Designing a nanobody against a Y4mF family transcriptional regulator

Target, a Y4mF family transcriptional regulator from Alteromonadales (possibly one domain of it): MLLEAKDTKTIGRIAKIVRQQQELDQTTAGAFAGCGINFVSQFENGKPTVQLEKALNVLNALGIRVYLDIPDSVSSNKLTELTGQSNHE

Starting nanobody, numbered sequentially along the chain: QVKLEESGGGLVQAGGSLRLSCAASGSISSIDWMGWFRQAPGKEREFVADILLSSGTTYYADSVKGRFTIYRDNYKNTVYLQMNSLKPEDTAVYYCNAFEEDDDYGYWGQGTQVTVSS

In silico complex, binder last:
């Protein structure tokens, strides 16, 4: 399921819901993501100044995949170079 | 080592105010942030507010925004939480927290009880 997450508050709330449905406490979720309980708690509560890499690690550890919806006006050639994917179509 | 000592908790009627204090001592030169979390019985600990010690930049949980104010002492390693318009749902143990930007274990105080009666 894809959800639009416009801010850290929404992303953090989604992470909390997913973690709780997996029956993980914050300490255990942090361990899977390589971070401490202090980070997990602040991230889930929507603190805007959290480290982005740690936030992505938590999301990934919970099985949440992150996608960027790129404007159609942007050239795909440079983007496919970053991902190693060819956009031959 | 960093030691955190909280004070200012207590019993107050709904609509009242309290001010919490947290004094940091020890190896505090590496601390970037200080702030407050709270935990009500049977609930997970939740963020309340924090402040970047170098600039005074603050952030608040939505549930307390406009009612609570965090601020620091200019020459002491003490932060305060002014809590106004208190509600019964603010009842919790309030924990002082201090941490470095790149080390998210942090330091925790022992907590101070805040009880808001209806």
């Amino acid at each position: 399921m894809l959800l639009e997450a416009k801010d850290t508050k929404t992303i953090g709330r989604i992470a909390k819901i997913v973690r709780q449905q997996q029956e993980l406490d914050q300490t255990t979720a942090g361990a899977f993501a390589g971070c401490g309980i202090n980070f997990v708690s602040q991230f889930e509560n929507g603190k805007p100044t959290v480290q982005l890499e740690k936030a992505l690690n938590v999301l990934n550890a919970l099985g949440i995949r992150v996608y960027l919806d790129i404007p159609d006006s942007v050239s795909s050639n440079k983007l496919t170079e970053l991902t190693g994917q060819s956009n031959h179509e | 080592q960093v030691k955190l000592e909280e004070s200012g908790g207590g019993l107050v009627q709904a609509g009242g105010s309290l001010r919490l204090s947290c004094a940091a001592s020890g190896s505090i030169s590496s601390i970037d942030w200080m702030g407050w979390f709270r935990q009500a019985p049977g609930k997970e600990r939740e963020f309340v507010a924090d402040i970047l010690l170098s600039s005074g930049t603050t952030y608040y949980a939505d549930s307390v925004k406009g009612r609570f104010t965090i601020y620091r002492d200019n020459y002491k390693n003490t932060v305060y939480l002014q809590m106004n318009s208190l509600k019964p749902e603010d009842t919790a143990v309030y924990y002082c927290n201090a941490f470095e930007e790149d080390d998210d274990y942090g330091y925790w105080g022992q907590g101070t009880q805040v009880t808001v009666s209806s």

All structures and binding outcomes here were predicted by computer, and none was measured.

1. The first candidate combined W33Y in the binder's CDR1 with N97S in its CDR3. The short version: likely no change in binding. Neither the starting design nor this candidate could be placed reliably on the target, so there were no contacts to compare. The starting design remained the best so far.

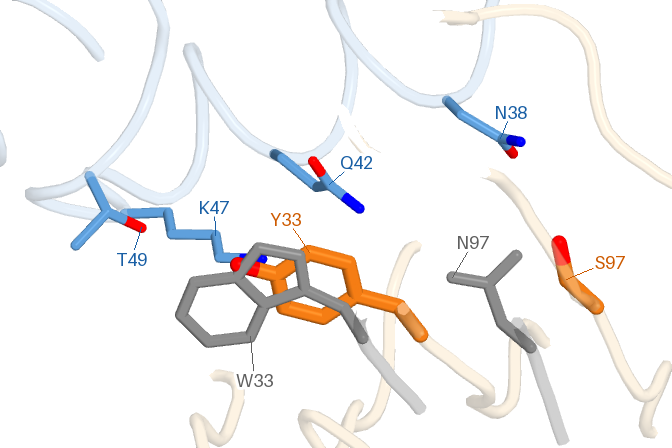
W33Y and N97S with target Asn38, Gln42, Lys47 and Thr49, showing old side chains in gray, new ones in orange and target residues in blue. The close-ups each come from a single predicted structure, whose polar contacts are dashed; the text counts only contacts that most of the models share.

2. With F99K in CDR3, the predicted interaction lost strength against the starting design. An aromatic ring gave way to a flexible, positively charged side chain, but the binding position was still uncertain, so contacts could not explain the loss. Phe99 was kept.

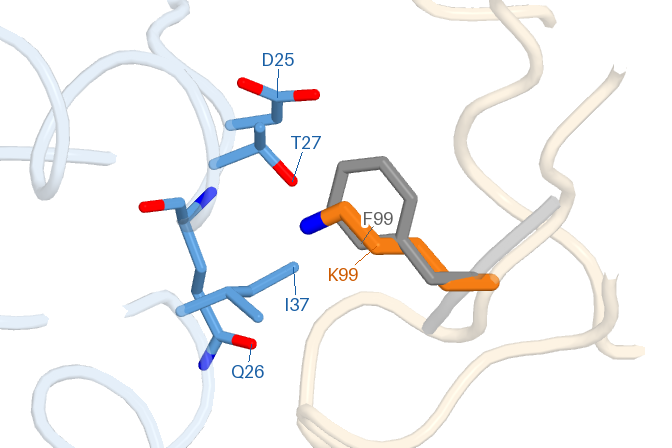
F99K with target Asp25, Gln26, Thr27 and Ile37, the old binder laid onto the new pose.

3. For the W33A candidate, modelled binding was impaired. Alanine removed the large ring system from this CDR1 position. Side-chain bulk may have mattered there, although neither design had a dependable structure to show why. The replacement was dropped.

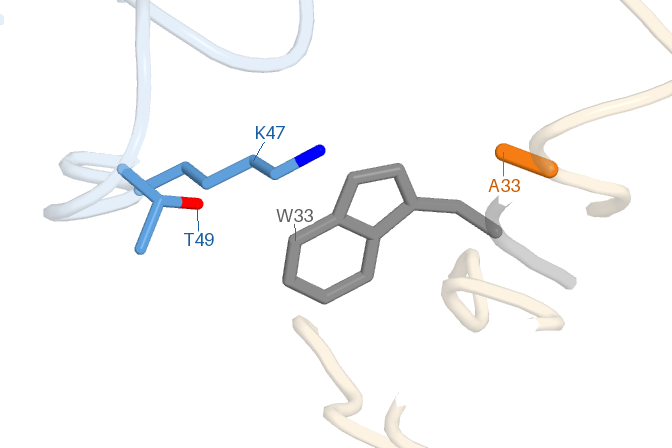
W33A with target Lys47 and Thr49.

4. Computed for D103L in CDR3: tighter binding to the target. The complex now took on a defined arrangement, yet the binder's Leu103 made no lasting contact with the target. The benefit may have been indirect, perhaps because exchanging a negative charge for a hydrophobic group altered the loop's shape. This became the best design so far.

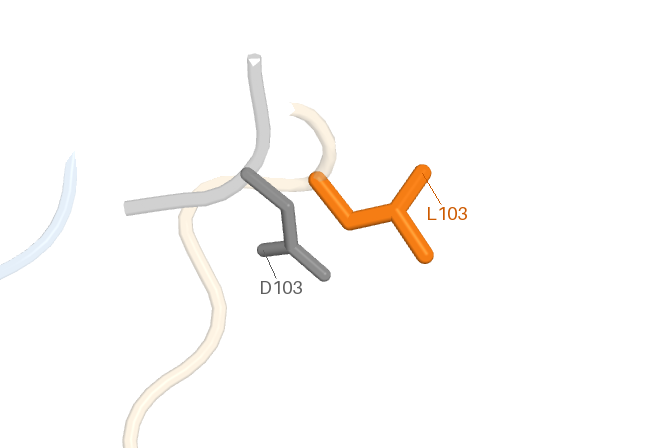
D103L, with no target residue close enough to be drawn.

5. Y59L in CDR2, together with D102Y in CDR3, was expected to raise affinity. The binder's Tyr59 had rested against target Lys47 and Pro48, whereas Leu59 lay against Gln42 and Lys47. Position 102 made no consistent contact before or after. Nearby, the binder's Asp50 traded its salt bridge with target Lys47 for a hydrogen bond to Gln42, its Glu101 took over the pairing with Lys47, and its Phe47 settled against target Ser41. This comparison alone could not divide the credit, and both replacements were carried forward.

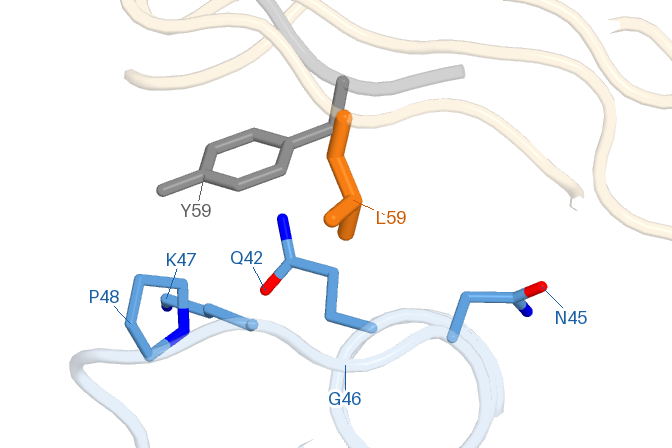
Y59L with target Gln42, Asn45, Gly46, Lys47 and Pro48.

6. Following D50N and L59P, both in CDR2, the binder was predicted to hold the target far less tightly. Its Asp50 had hydrogen-bonded to target Gln42 and its Leu59 had covered Gln42 and Lys47, but the candidate had no reliable placement. Asparagine removed a charge and proline could have distorted the backbone, so either might have been responsible. Both were discarded.

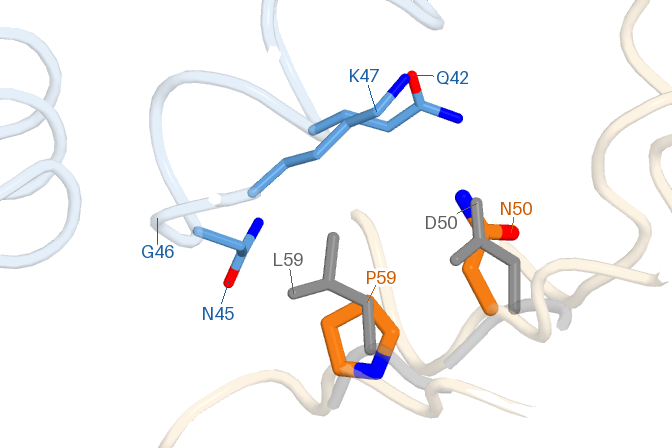
L59P and D50N with target Gln42, Asn45, Gly46 and Lys47.

7. The short version for D104Q in CDR3: likely worse binding. The binder's Asp104 had sat against target Cys35, hydrogen-bonded to the backbone of Gly36 and formed a salt bridge with Lys54. Gln104 merely leaned on Lys54. A short, negatively charged side chain apparently suited this spot, where it could reach both a loop backbone and a lysine. Asp104 stayed.

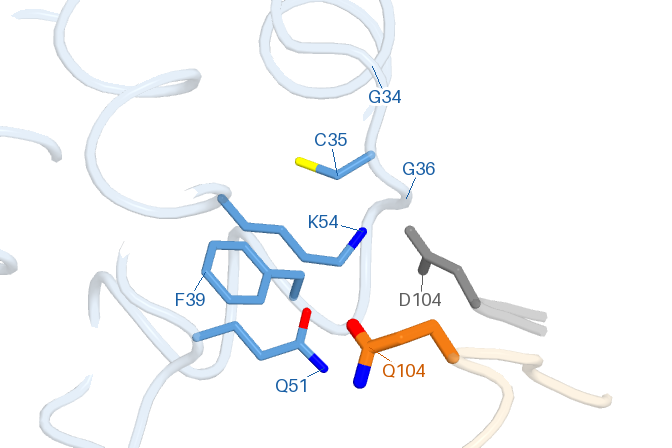
D104Q with target Cys35, Gly36, Phe39 and Lys54.

8. With F99S, the modelled interaction was much weaker than in the best design so far. The binder's Phe99 had lain against Asn38 and Gln42, a turn apart on a target helix. In the candidate the binder sat differently, with Ser99 hydrogen-bonded to target Arg13. The ring probably helped hold the original arrangement, since even polar side chains offer surfaces for packing. Serine was rejected.

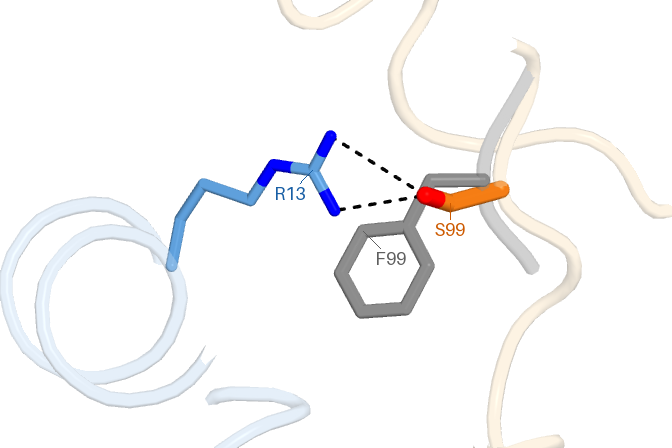
F99S with target Arg13, the old binder laid onto the new pose.

9. For the F99L candidate, predicted binding was severely impaired. The binder again shifted, and its Leu99 rested on target Arg13 instead of Asn38 and Gln42. Because leucine is also hydrophobic, the result suggested that the size and flat face of phenylalanine mattered too. Phe99 was retained.

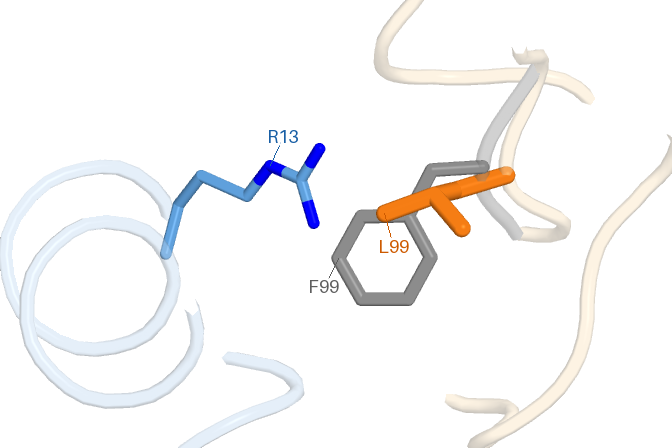
F99L with target Arg13, the old binder laid onto the new pose.

10. Computed for G106L in CDR3: weaker binding. The binder's Gly106 had only grazed target Asn38, and Leu106 just brushed Ile37 and Asn38. These marginal contacts did not explain the loss, though the loop may have needed glycine's backbone freedom. The replacement was not kept.

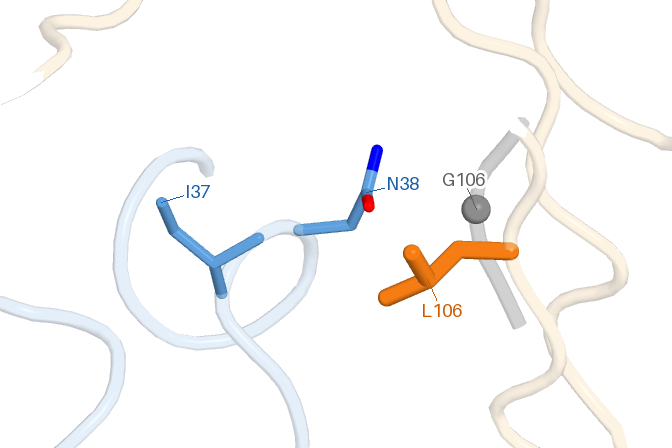
G106L with target Ile37 and Asn38.

11. L59Y, which restored the original CDR2 residue while keeping Tyr102, was expected to lower affinity. The binder's Leu59 had touched target Gln42 and Lys47, but Tyr59 reached only Lys47, and the binder's Phe47 lost its contact with target Ser41. The smaller leucine seemed to let the neighbouring surfaces fit more closely. This isolated a contribution from Leu59, which was kept, while the value of Tyr102 stayed unknown.

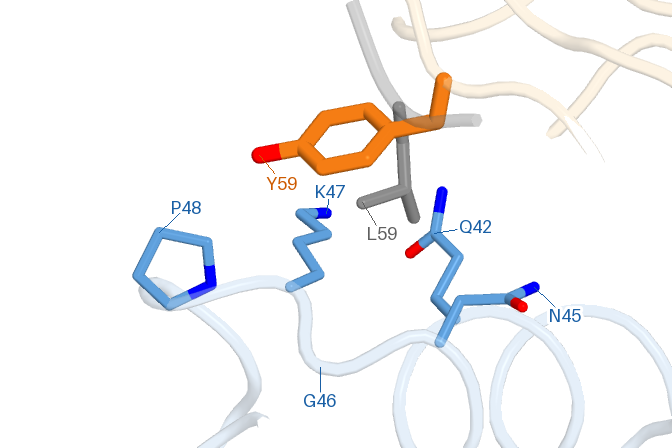
L59Y with target Gln42, Asn45, Gly46, Lys47 and Pro48.

12. Following D50L in CDR2 and D104A in CDR3, the binder was predicted to bind much less tightly. No trustworthy arrangement remained. Neither new side chain could reproduce the polar bonds of the binder's aspartates, from Asp50 to target Gln42 and from Asp104 to Gly36 and Lys54. Their separate shares of the loss were unresolved, and both aspartates stayed.

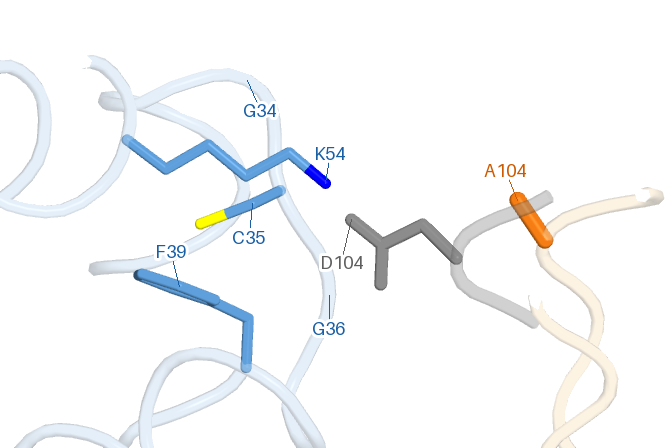
D104A with target Cys35, Gly36, Phe39 and Lys54, the variant laid onto the earlier design's pose.

13. The short version for W33Y on its own: likely better binding. The binder's Trp33 had pressed against target Gln42 and Lys47, whereas Tyr33 hydrogen-bonded to Lys47. Tyrosine plausibly fitted this polar patch by keeping a ring while adding a hydroxyl. The same replacement had brought no apparent gain in the first candidate, but there it came with N97S and in a different background. This became the best design so far.

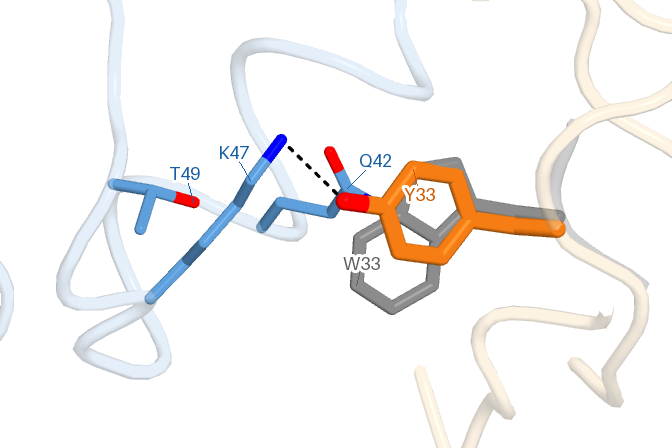
W33Y with target Gln42, Lys47 and Thr49.

14. With F99N, the computed interaction lost a great deal of strength. The packing of the binder's Phe99 on target Asn38 and Gln42 gave way to a complex too uncertain to interpret. Asparagine could in principle hydrogen-bond to those amides but, like every other replacement tried here, it lacked the ring that seemed to be needed. It was discarded.

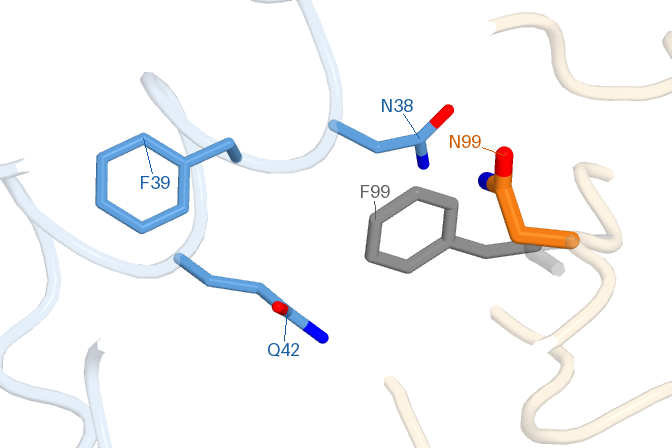
F99N with target Asn38, Phe39 and Gln42, the variant laid onto the earlier design's pose.

15. For E101L in CDR3, modelled binding was impaired. The binder's Glu101 had formed a salt bridge with target Lys47, while Leu101 only skimmed Lys47 and Lys54. A hydrophobic side chain between lysines evidently offered little in return for the lost charge pairing. Glu101 was kept.

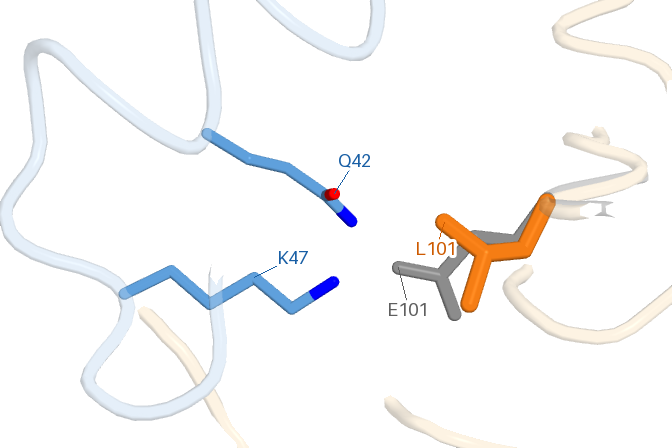
E101L with target Gln42 and Lys47.

16. Computed for D50T in CDR2 with N97T in CDR3: far weaker binding. The binder's Asp50 and Asn97 had hydrogen-bonded to target Gln42 and Asn38, respectively, and the candidate could not be positioned with confidence. Threonine is polar too, but its shorter reach and branching may have spoiled either bond. Neither replacement was kept.

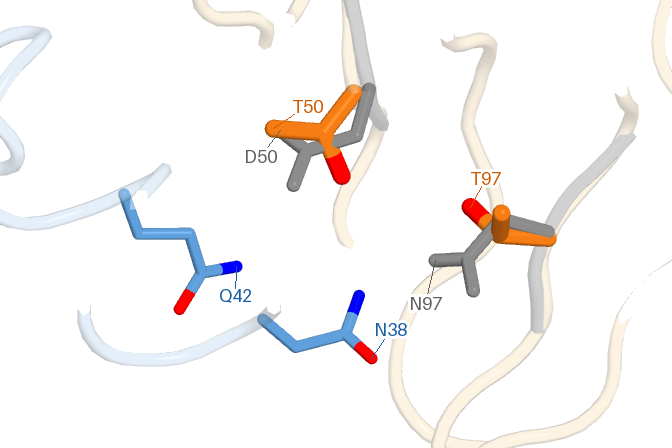
D50T and N97T with target Asn38 and Gln42, the variant laid onto the earlier design's pose.

The best design overall was candidate 13, carrying W33Y, Y59L, D102Y and D103L. It was predicted to bind far better than the starting design, and its interface was modelled with moderate confidence.

Final sequence: QVKLEESGGGLVQAGGSLRLSCAASGSISSIDYMGWFRQAPGKEREFVADILLSSGTTLYADSVKGRFTIYRDNYKNTVYLQMNSLKPEDTAVYYCNAFEEYLDYGYWGQGTQVTVSS

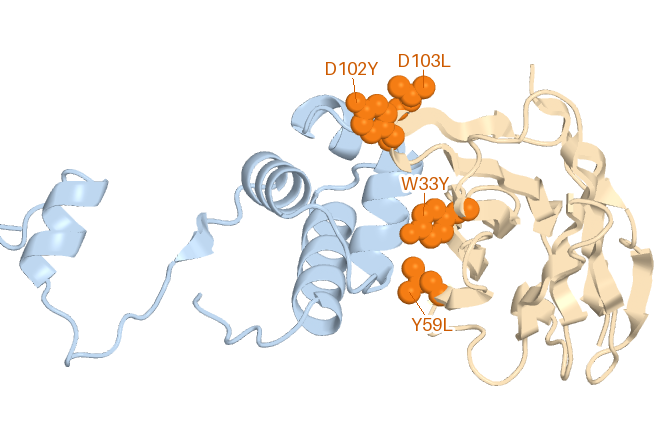
The whole final complex, with the target in pale blue, the binder in pale orange and the side chains that differ from the start as orange spheres.

The final interface centred on the target's helical Asn38 and Gln42 and its loop residue Lys47. The binder's framework extended it, placing Phe37 on target Ile37 and Ser41, and Phe47 on Ser41 and Asn45. Binder Glu44 and Asp62 formed salt bridges with target Arg19 and Arg13, respectively, while binder Lys65 lay near the like charges of Lys9 and Arg13. None of these framework positions was varied.

For the binder, the predictions favored phenylalanine at 99 over target Asn38 and Gln42, leucine at 59 against Gln42, Asn45 and Lys47, and tyrosine at 33 hydrogen-bonding to Lys47. They favored acidic side chains at 101, facing Lys47, and at 104, beside Cys35 and Gly36, although the salt bridge from Asp104 to Lys54 was not seen in the final model. Leucine at 103 and glycine at 106 were preferred for reasons the contacts left open. The predictions also supported keeping Asp50 and Asn97 as hydrogen-bond partners for target Gln42 and Asn38, though these were only ever replaced alongside another residue. They argued against neutralizing the acids that faced the target, returning to tyrosine at 59, adding bulk at 106 and, most clearly, giving up the aromatic ring at 99.